Designing a minibinder against a YkgJ family cysteine cluster protein

A phenylalanine on one of the target's helices stood at the centre of this site, surrounded by side chains from two helices of the binder. The target was a YkgJ family cysteine cluster protein from Candidatus Bathyarchaeota archaeon, and the starting design was a 77-residue minibinder. Binding was never measured, and every structure and outcome described here was a computed prediction.

Target sequence: MDTTEMLFVPWQRIADWKCTACGLCCRAYSVVLNFQEWLNIVKNYGVDKTVSGLDKLFIKRRSDGSCIFLYKFSNMYLCGIQHMKPKACKLWPFKVLSKPKFGYADEAVYRYRGNKLYVYADPMCPGIRYGKPTYEFANSTLREFVEIALGVRRAQYKTTADLGFLQLNVPFRF

Starting binder sequence: NEEEERSFKEMVEELLEILEEQLKKAGSDEEKRAYTIFINFVRSFLKKNGDGISEKEMTFYVSKFLQRLQEVISLNQ

A model of the two together, with the target as the first chain:
Amino acid sequence: MDTTEMLFVPWQRIADWKCTACGLCCRAYSVVLNFQEWLNIVKNYGVDKTVSGLDKLFIKRRSDGSCIFLYKFSNMYLCGIQHMKPKACKLWPFKVLSKPKFGYADEAVYRYRGNKLYVYADPMCPGIRYGKPTYEFANSTLREFVEIALGVRRAQYKTTADLGFLQLNVPFRF
Amino acid sequence: NEEEERSFKEMVEELLEILEEQLKKAGSDEEKRAYTIFINFVRSFLKKNGDGISEKEMTFYVSKFLQRLQEVISLNQ
């Protein structure tokens, strides 16, 4: 089966992943917030950076549909709240599930400390390179995403923060 | 960037502080009334040590409050 025909790709077909600062995830989604995430945004940036709907809380989107914290610097799309990213944003493009919801269970299974999980990626992310998983991807990159999904890790190193000097030196205004 | 572990009660106390600050900035009597009603609601749960309300329920109540506030703001435009 060609990966270009899959709605969601099992992780064992992915060689590696790196964020390309394309901004697609920040333009394609409404970002749901839990209460703690909402409170942190309101406290630091104001309630007007959030909206409600469908009994949920979200980051406000601009009229063009993009996240209000998205900004462009040079040819990169960057997050103005990288230091406090919501969990939903930290996990993109990966989905970490307890059941093989999108099929291909043999290729989606990921075992973590006795937990049997099923990991997929959204093929819309241009940072995905297809192939057999590299050791680094399986044991470092994807492990980080799995640990964030399970709540055992908060810090994220596989992110646009790898462009750290740009993030630290760019003024951010809303 | 290091987030401190906060209890749910502490988060609700922070919510109350934010709401009280926003009330001071409210531009109309309708906005003030909306804030006051929700502030009193939040205070009632804090008097019971935050017992009887889950984080999910608080998220729901906050979302309903924000919806009403947005409707009130729209009426004044």

That phenylalanine, target F35, met binder F8, M11, V12 and L15 from helix 1, and E55 and M58 from helix 3. Target W38, L39, V42 and L57 extended the nonpolar surface. Around it, the binder's N-terminal loop reached target N40 and R154, and helix 3 reached target S52 and D55. Each trial made one or more swaps in the reference, meaning the best design so far, and was judged against it.

Trial 1 combined E14->M and L15->I in helix 1, and the pair was predicted to hurt binding badly. In the reference, binder E14 lay against target L39 and formed a salt bridge with K43, while binder L15 rested on target F35 and W38. The variant could not be placed reliably, so its contacts were unknown. Methionine cannot form a salt bridge, and isoleucine branches closer to the backbone than leucine, which may have spoiled the fit against the aromatic rings. Either swap could have been responsible.

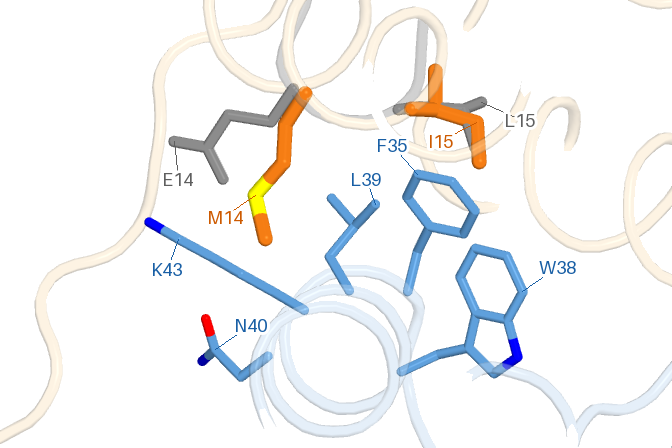
Binder swaps E14->M and L15->I near target F35, W38, L39 and K43, with old side chains in gray, new ones in orange and target residues in blue. Each close-up shows one of several predicted models, with close polar atoms joined by dashes; the discussion ignores those that don't recur across predictions.

In trial 2, the sequence containing E3->T was predicted to bind about as tightly as the reference. Binder E3, in the N-terminal loop, had leaned on target R154, which the shorter threonine only grazed. That contact apparently contributed little, and the swap was not kept.

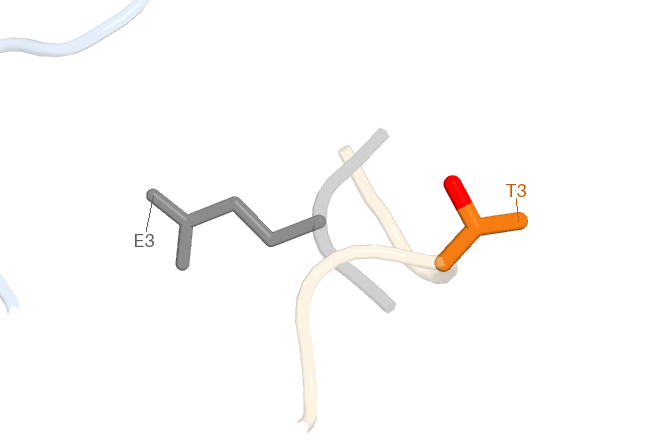
Binder swap E3->T, with the old binder laid onto the new pose.

With E3->Q in trial 3, the modelled complex stayed about as strong as before. Glutamine kept the length of glutamate without its charge, and made only glancing contact with target Q36, N40, M84 and R154. Both neutral replacements thus suggested that this design did not need a negative charge at position 3. The reference was unchanged.

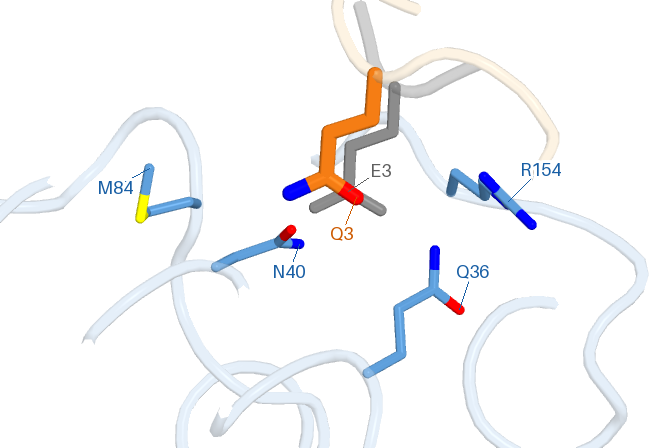
Binder swap E3->Q with target Q36, N40, M84 and R154.

Trial 4, N1->D with L15->R, was flagged by the prediction as probably far looser than the reference. Binder N1 had only brushed target H83, whereas L15 sat on target F35 and W38. No dependable binding arrangement emerged, and the pair was dropped. Burying a charged arginine on a nonpolar surface is generally costly, which made L15->R the likelier cause, although L15 was never changed alone.

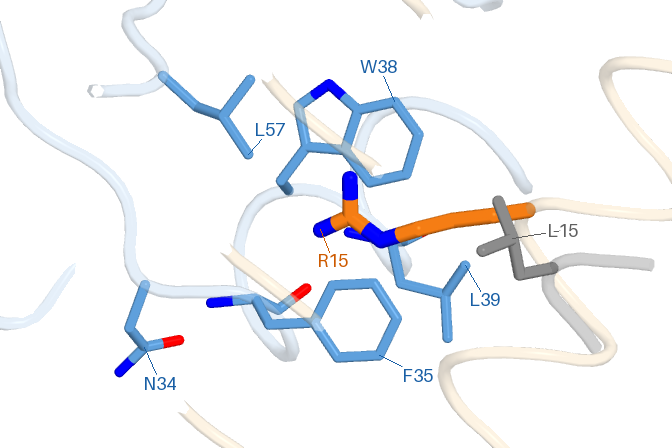
Binder swap L15->R, with the variant laid onto the earlier design's pose, near target F35, W38, L39 and L57.

Trial 5 paired N1->T with R6->Y, both in the N-terminal loop, and in the prediction this seemed to hurt binding. Binder R6 had donated a hydrogen bond to target N40, despite lying near the like charge of target K43. Tyrosine removed that repulsion, but may have been unable to reproduce the bond. The variant's position on the target was uncertain, and a contribution from N1->T could not be excluded. Neither swap was retained.

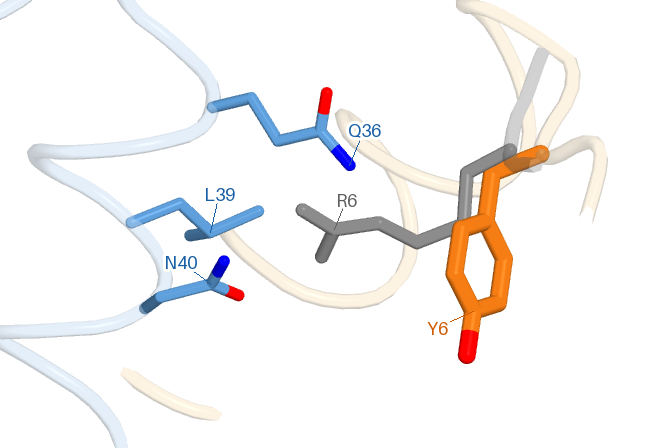
Binder swap R6->Y with target Q36, L39 and N40.

In trial 6, the sequence carrying S63->N and K64->L in helix 3 was expected to bind more loosely. Binder S63 had nestled against target D55 and L57 and made a backbone hydrogen bond to S52, while binder K64 formed a salt bridge with target D55. Asparagine needs more room than serine, and leucine offers an aspartate no charge to pair with. Without a trustworthy model of the new complex, both remained plausible explanations, and the reference stood.

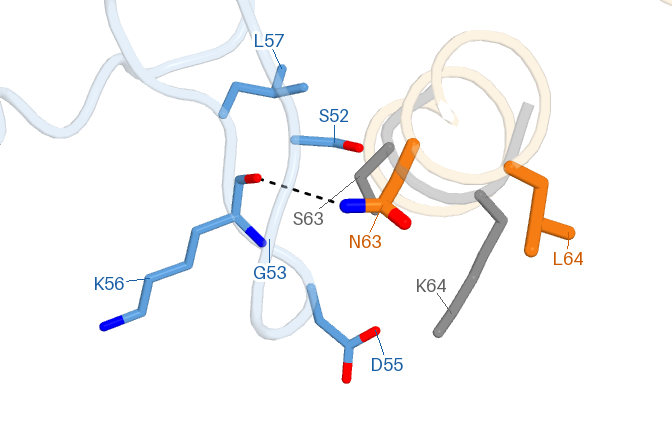
Binder swaps S63->N and K64->L with target S52, G53, D55, K56 and L57.

Owing to E14->N and K64->R in trial 7, the predicted complex weakened. Both swaps altered salt bridges, from binder E14 to target K43 and from binder K64 to target D55. Asparagine gave up the charge, whereas arginine kept it in a different shape. The new contacts could not be established, nor the two effects separated, and the pair was set aside.

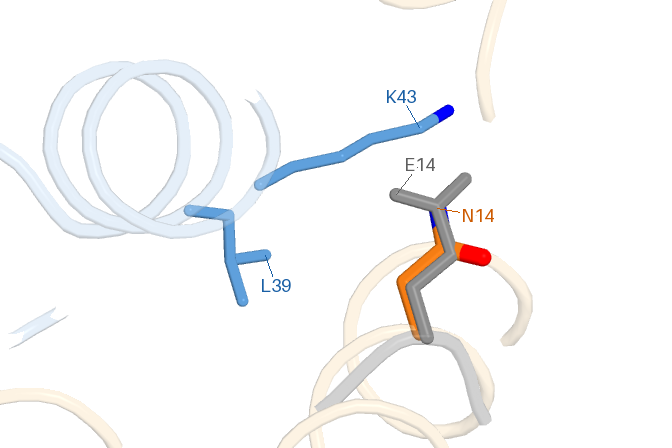
Binder swap E14->N with target L39 and K43.

Trial 8 made R6->M alone, and the prediction marked it as probably looser than the reference. Methionine is long and flexible like arginine, but its side chain cannot donate a hydrogen bond to target N40. Although the variant found no convincing placement, the result suggested that arginine's polar tip was worth more than any relief from repulsion by target K43. The starting design remained the reference.

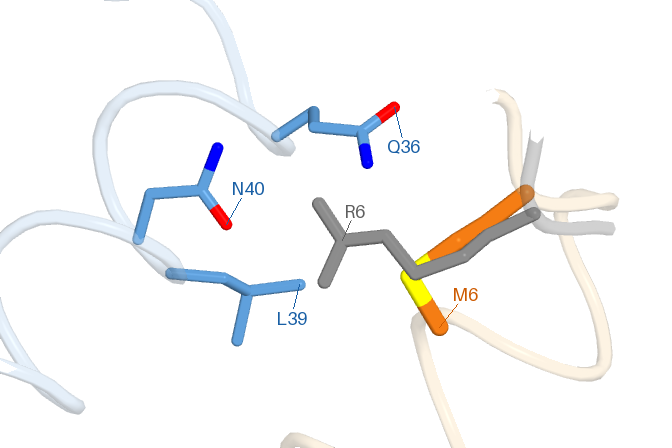
Binder swap R6->M with target Q36, L39 and N40.

Trial 9 introduced E5->P in the loop and Q67->K in helix 3, which together were predicted to help binding greatly. Binder position 5 only skimmed target R154 both before and after. Binder Q67 had scarcely reached target S52, but K67 made a backbone hydrogen bond with it, and binder S63 gained contact with target K56. Proline may have stiffened the loop while lysine secured helix 3 along the target's strands, but neither could be credited separately. Both were carried into the new reference.

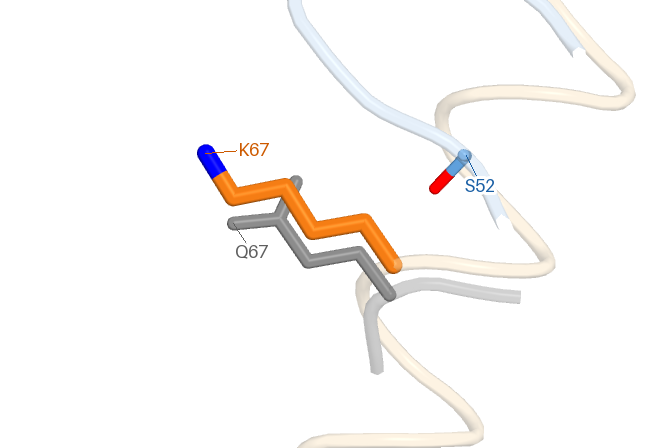
Binder swap Q67->K with target S52.

In trial 10, the sequence containing E2->P was computed to bind more tightly. Binder E2 had made only faint contact with target H83 and K90. P2 instead settled against target M84 and made backbone hydrogen bonds to Q36 and N40. Binder R6 also came to rest on target Q36, and binder L66 shifted from target W38 to T50. Proline restricts the backbone and offers a nonpolar ring, so it plausibly held the loop in a shape suited to this surface. This variant became the reference.

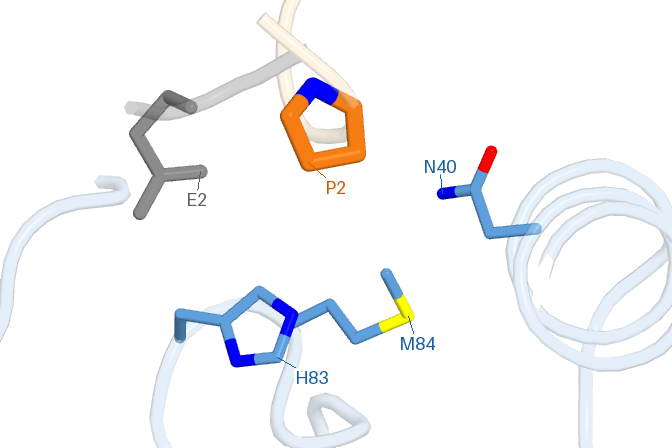
Binder swap E2->P, with the old binder laid onto the new pose, near target N40, H83 and M84.

Owing to S63->H and S74->K, both in helix 3, the modelled complex of trial 11 weakened sharply. Binder position 74 had no consistent contact with the target in either form. H63 hydrogen-bonded to target S52 and the backbone of G53 and touched L54, but gave up serine's contacts with D55, K56 and L57. Binder E55 and T59 gained contacts, yet P2 and E4 lost their backbone bonds to target Q36, and P2 left target M84. The pair was discarded.

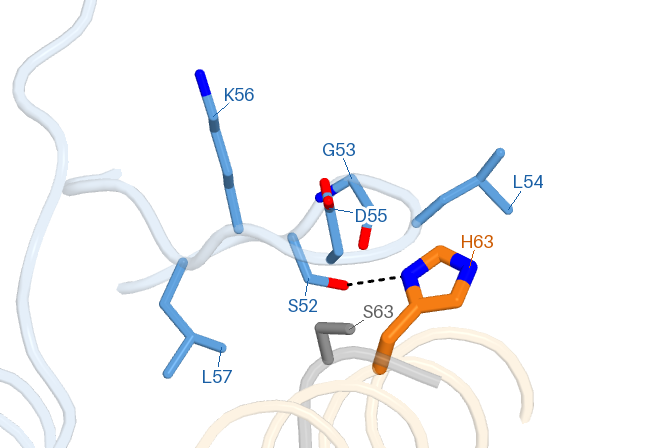
Binder swap S63->H with target S52, G53, L54, D55, K56 and L57.

Trial 12 isolated S63->H, which was flagged in the prediction as probably far looser than the reference. Histidine made the same local exchange of contacts, and binder P2 lost its hold on target Q36, N40 and M84. This swap was therefore enough to cause a large loss, and S63 stayed. The bulky ring may have shifted the whole binder, so that new hydrogen bonds in one place came at the expense of the loop in another.

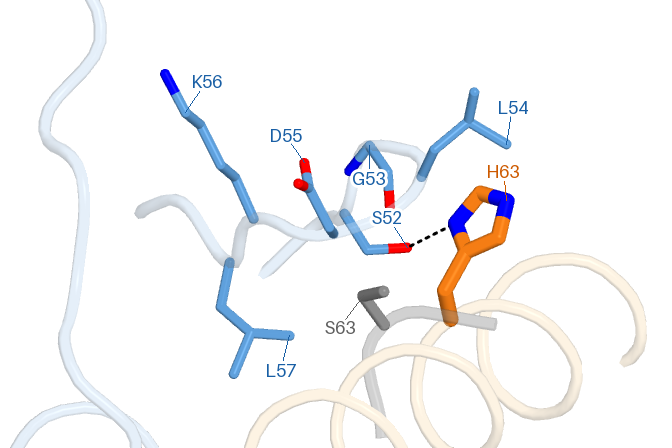
Binder swap S63->H on its own, beside target residues S52 through L57.

Trial 13 combined E4->Y in the loop with F8->Y in helix 1, and predicted binding seemed to suffer heavily. Binder Y4 kept the backbone hydrogen bond to target Q36, but Y8 hardly reached target F35, where F8 had packed. Binder P2 lost its bond to target Q36 and binder L66 left target T50, though binder E55 gained a bond to the backbone of target F35. An added hydroxyl may have suited the nonpolar cluster poorly, but Y4 could also have disturbed the loop. Neither was kept.

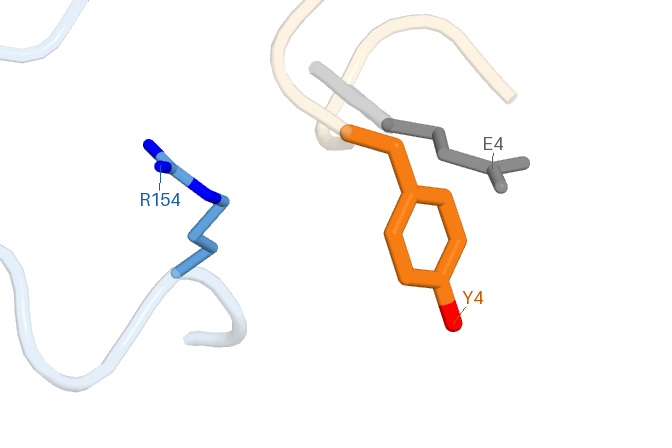
Binder swap E4->Y with target R154.

In trial 14, the sequence with R6->L was predicted to bind much more loosely. Binder R6 had lain along target Q36 and hydrogen-bonded to N40, whereas leucine merely grazed Q36. Binder P2 also lost its contacts with target Q36, N40 and M84. As with methionine, a nonpolar side chain did not stand in for arginine, which appeared to help anchor the loop. R6 was retained.

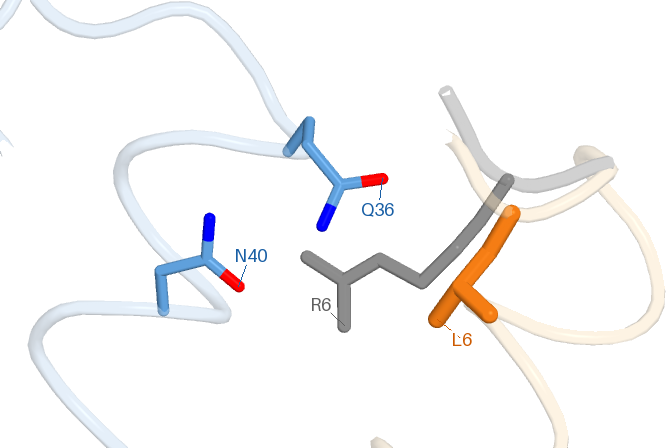
Binder swap R6->L with target Q36 and N40.

Owing to F60->M in helix 3, the computed complex of trial 15 strengthened. Both side chains lay against target D55, so the changes in contact came elsewhere. Binder S63 gained a hydrogen bond to the backbone of target K56, and binder L66 returned to target W38 from T50 and V51. Binder E14 regained contact with target L39 as binder L15 lost it. Flexible methionine may have let the helix seat more comfortably than the rigid ring did. The swap was kept.

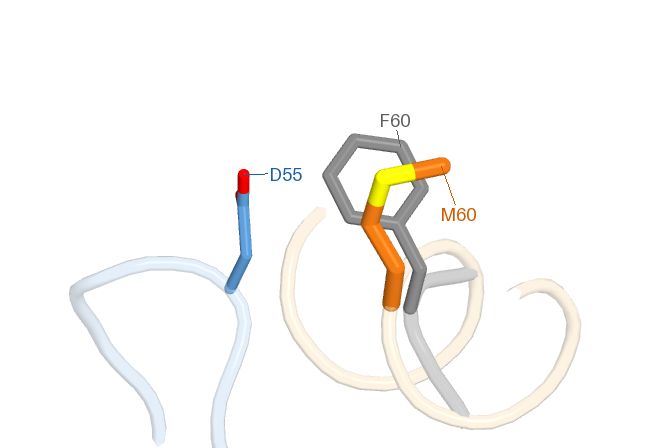
Binder swap F60->M with target D55.

The best design overall carried E2->P, E5->P, F60->M and Q67->K. It was predicted to bind far better than the starting design, and its interface was modelled with confidence.

Final binder sequence: NPEEPRSFKEMVEELLEILEEQLKKAGSDEEKRAYTIFINFVRSFLKKNGDGISEKEMTMYVSKFLKRLQEVISLNQ

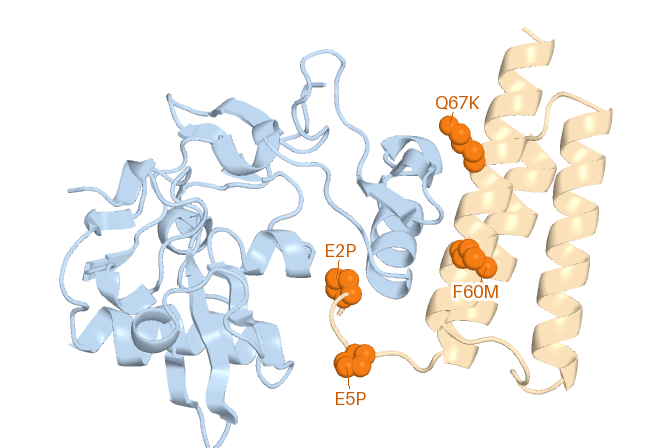
The whole final complex, with the target in pale blue, the binder in pale orange and the side chains that differ from the start as orange spheres.

The predictions favored a binder that covered target F35, W38, L39 and L57 with nonpolar side chains, here F8, M11, L15, M58, V62 and L66. In the binder's loop, they favored proline at position 2 against target M84 and arginine at position 6 to reach target N40, while position 3 was tolerant in the starting design. Along helix 3, they favored flexible methionine at 60 and small serine at 63, with K64 retained opposite target D55. Binder P5 and K67 were favored as a pair.

The clearest things to avoid were a nonpolar replacement for binder R6 and a bulky histidine at 63. Paired swaps also argued, less directly, against adding charge or early branching at L15, adding a hydroxyl at F8, or replacing the charged E14 and K64.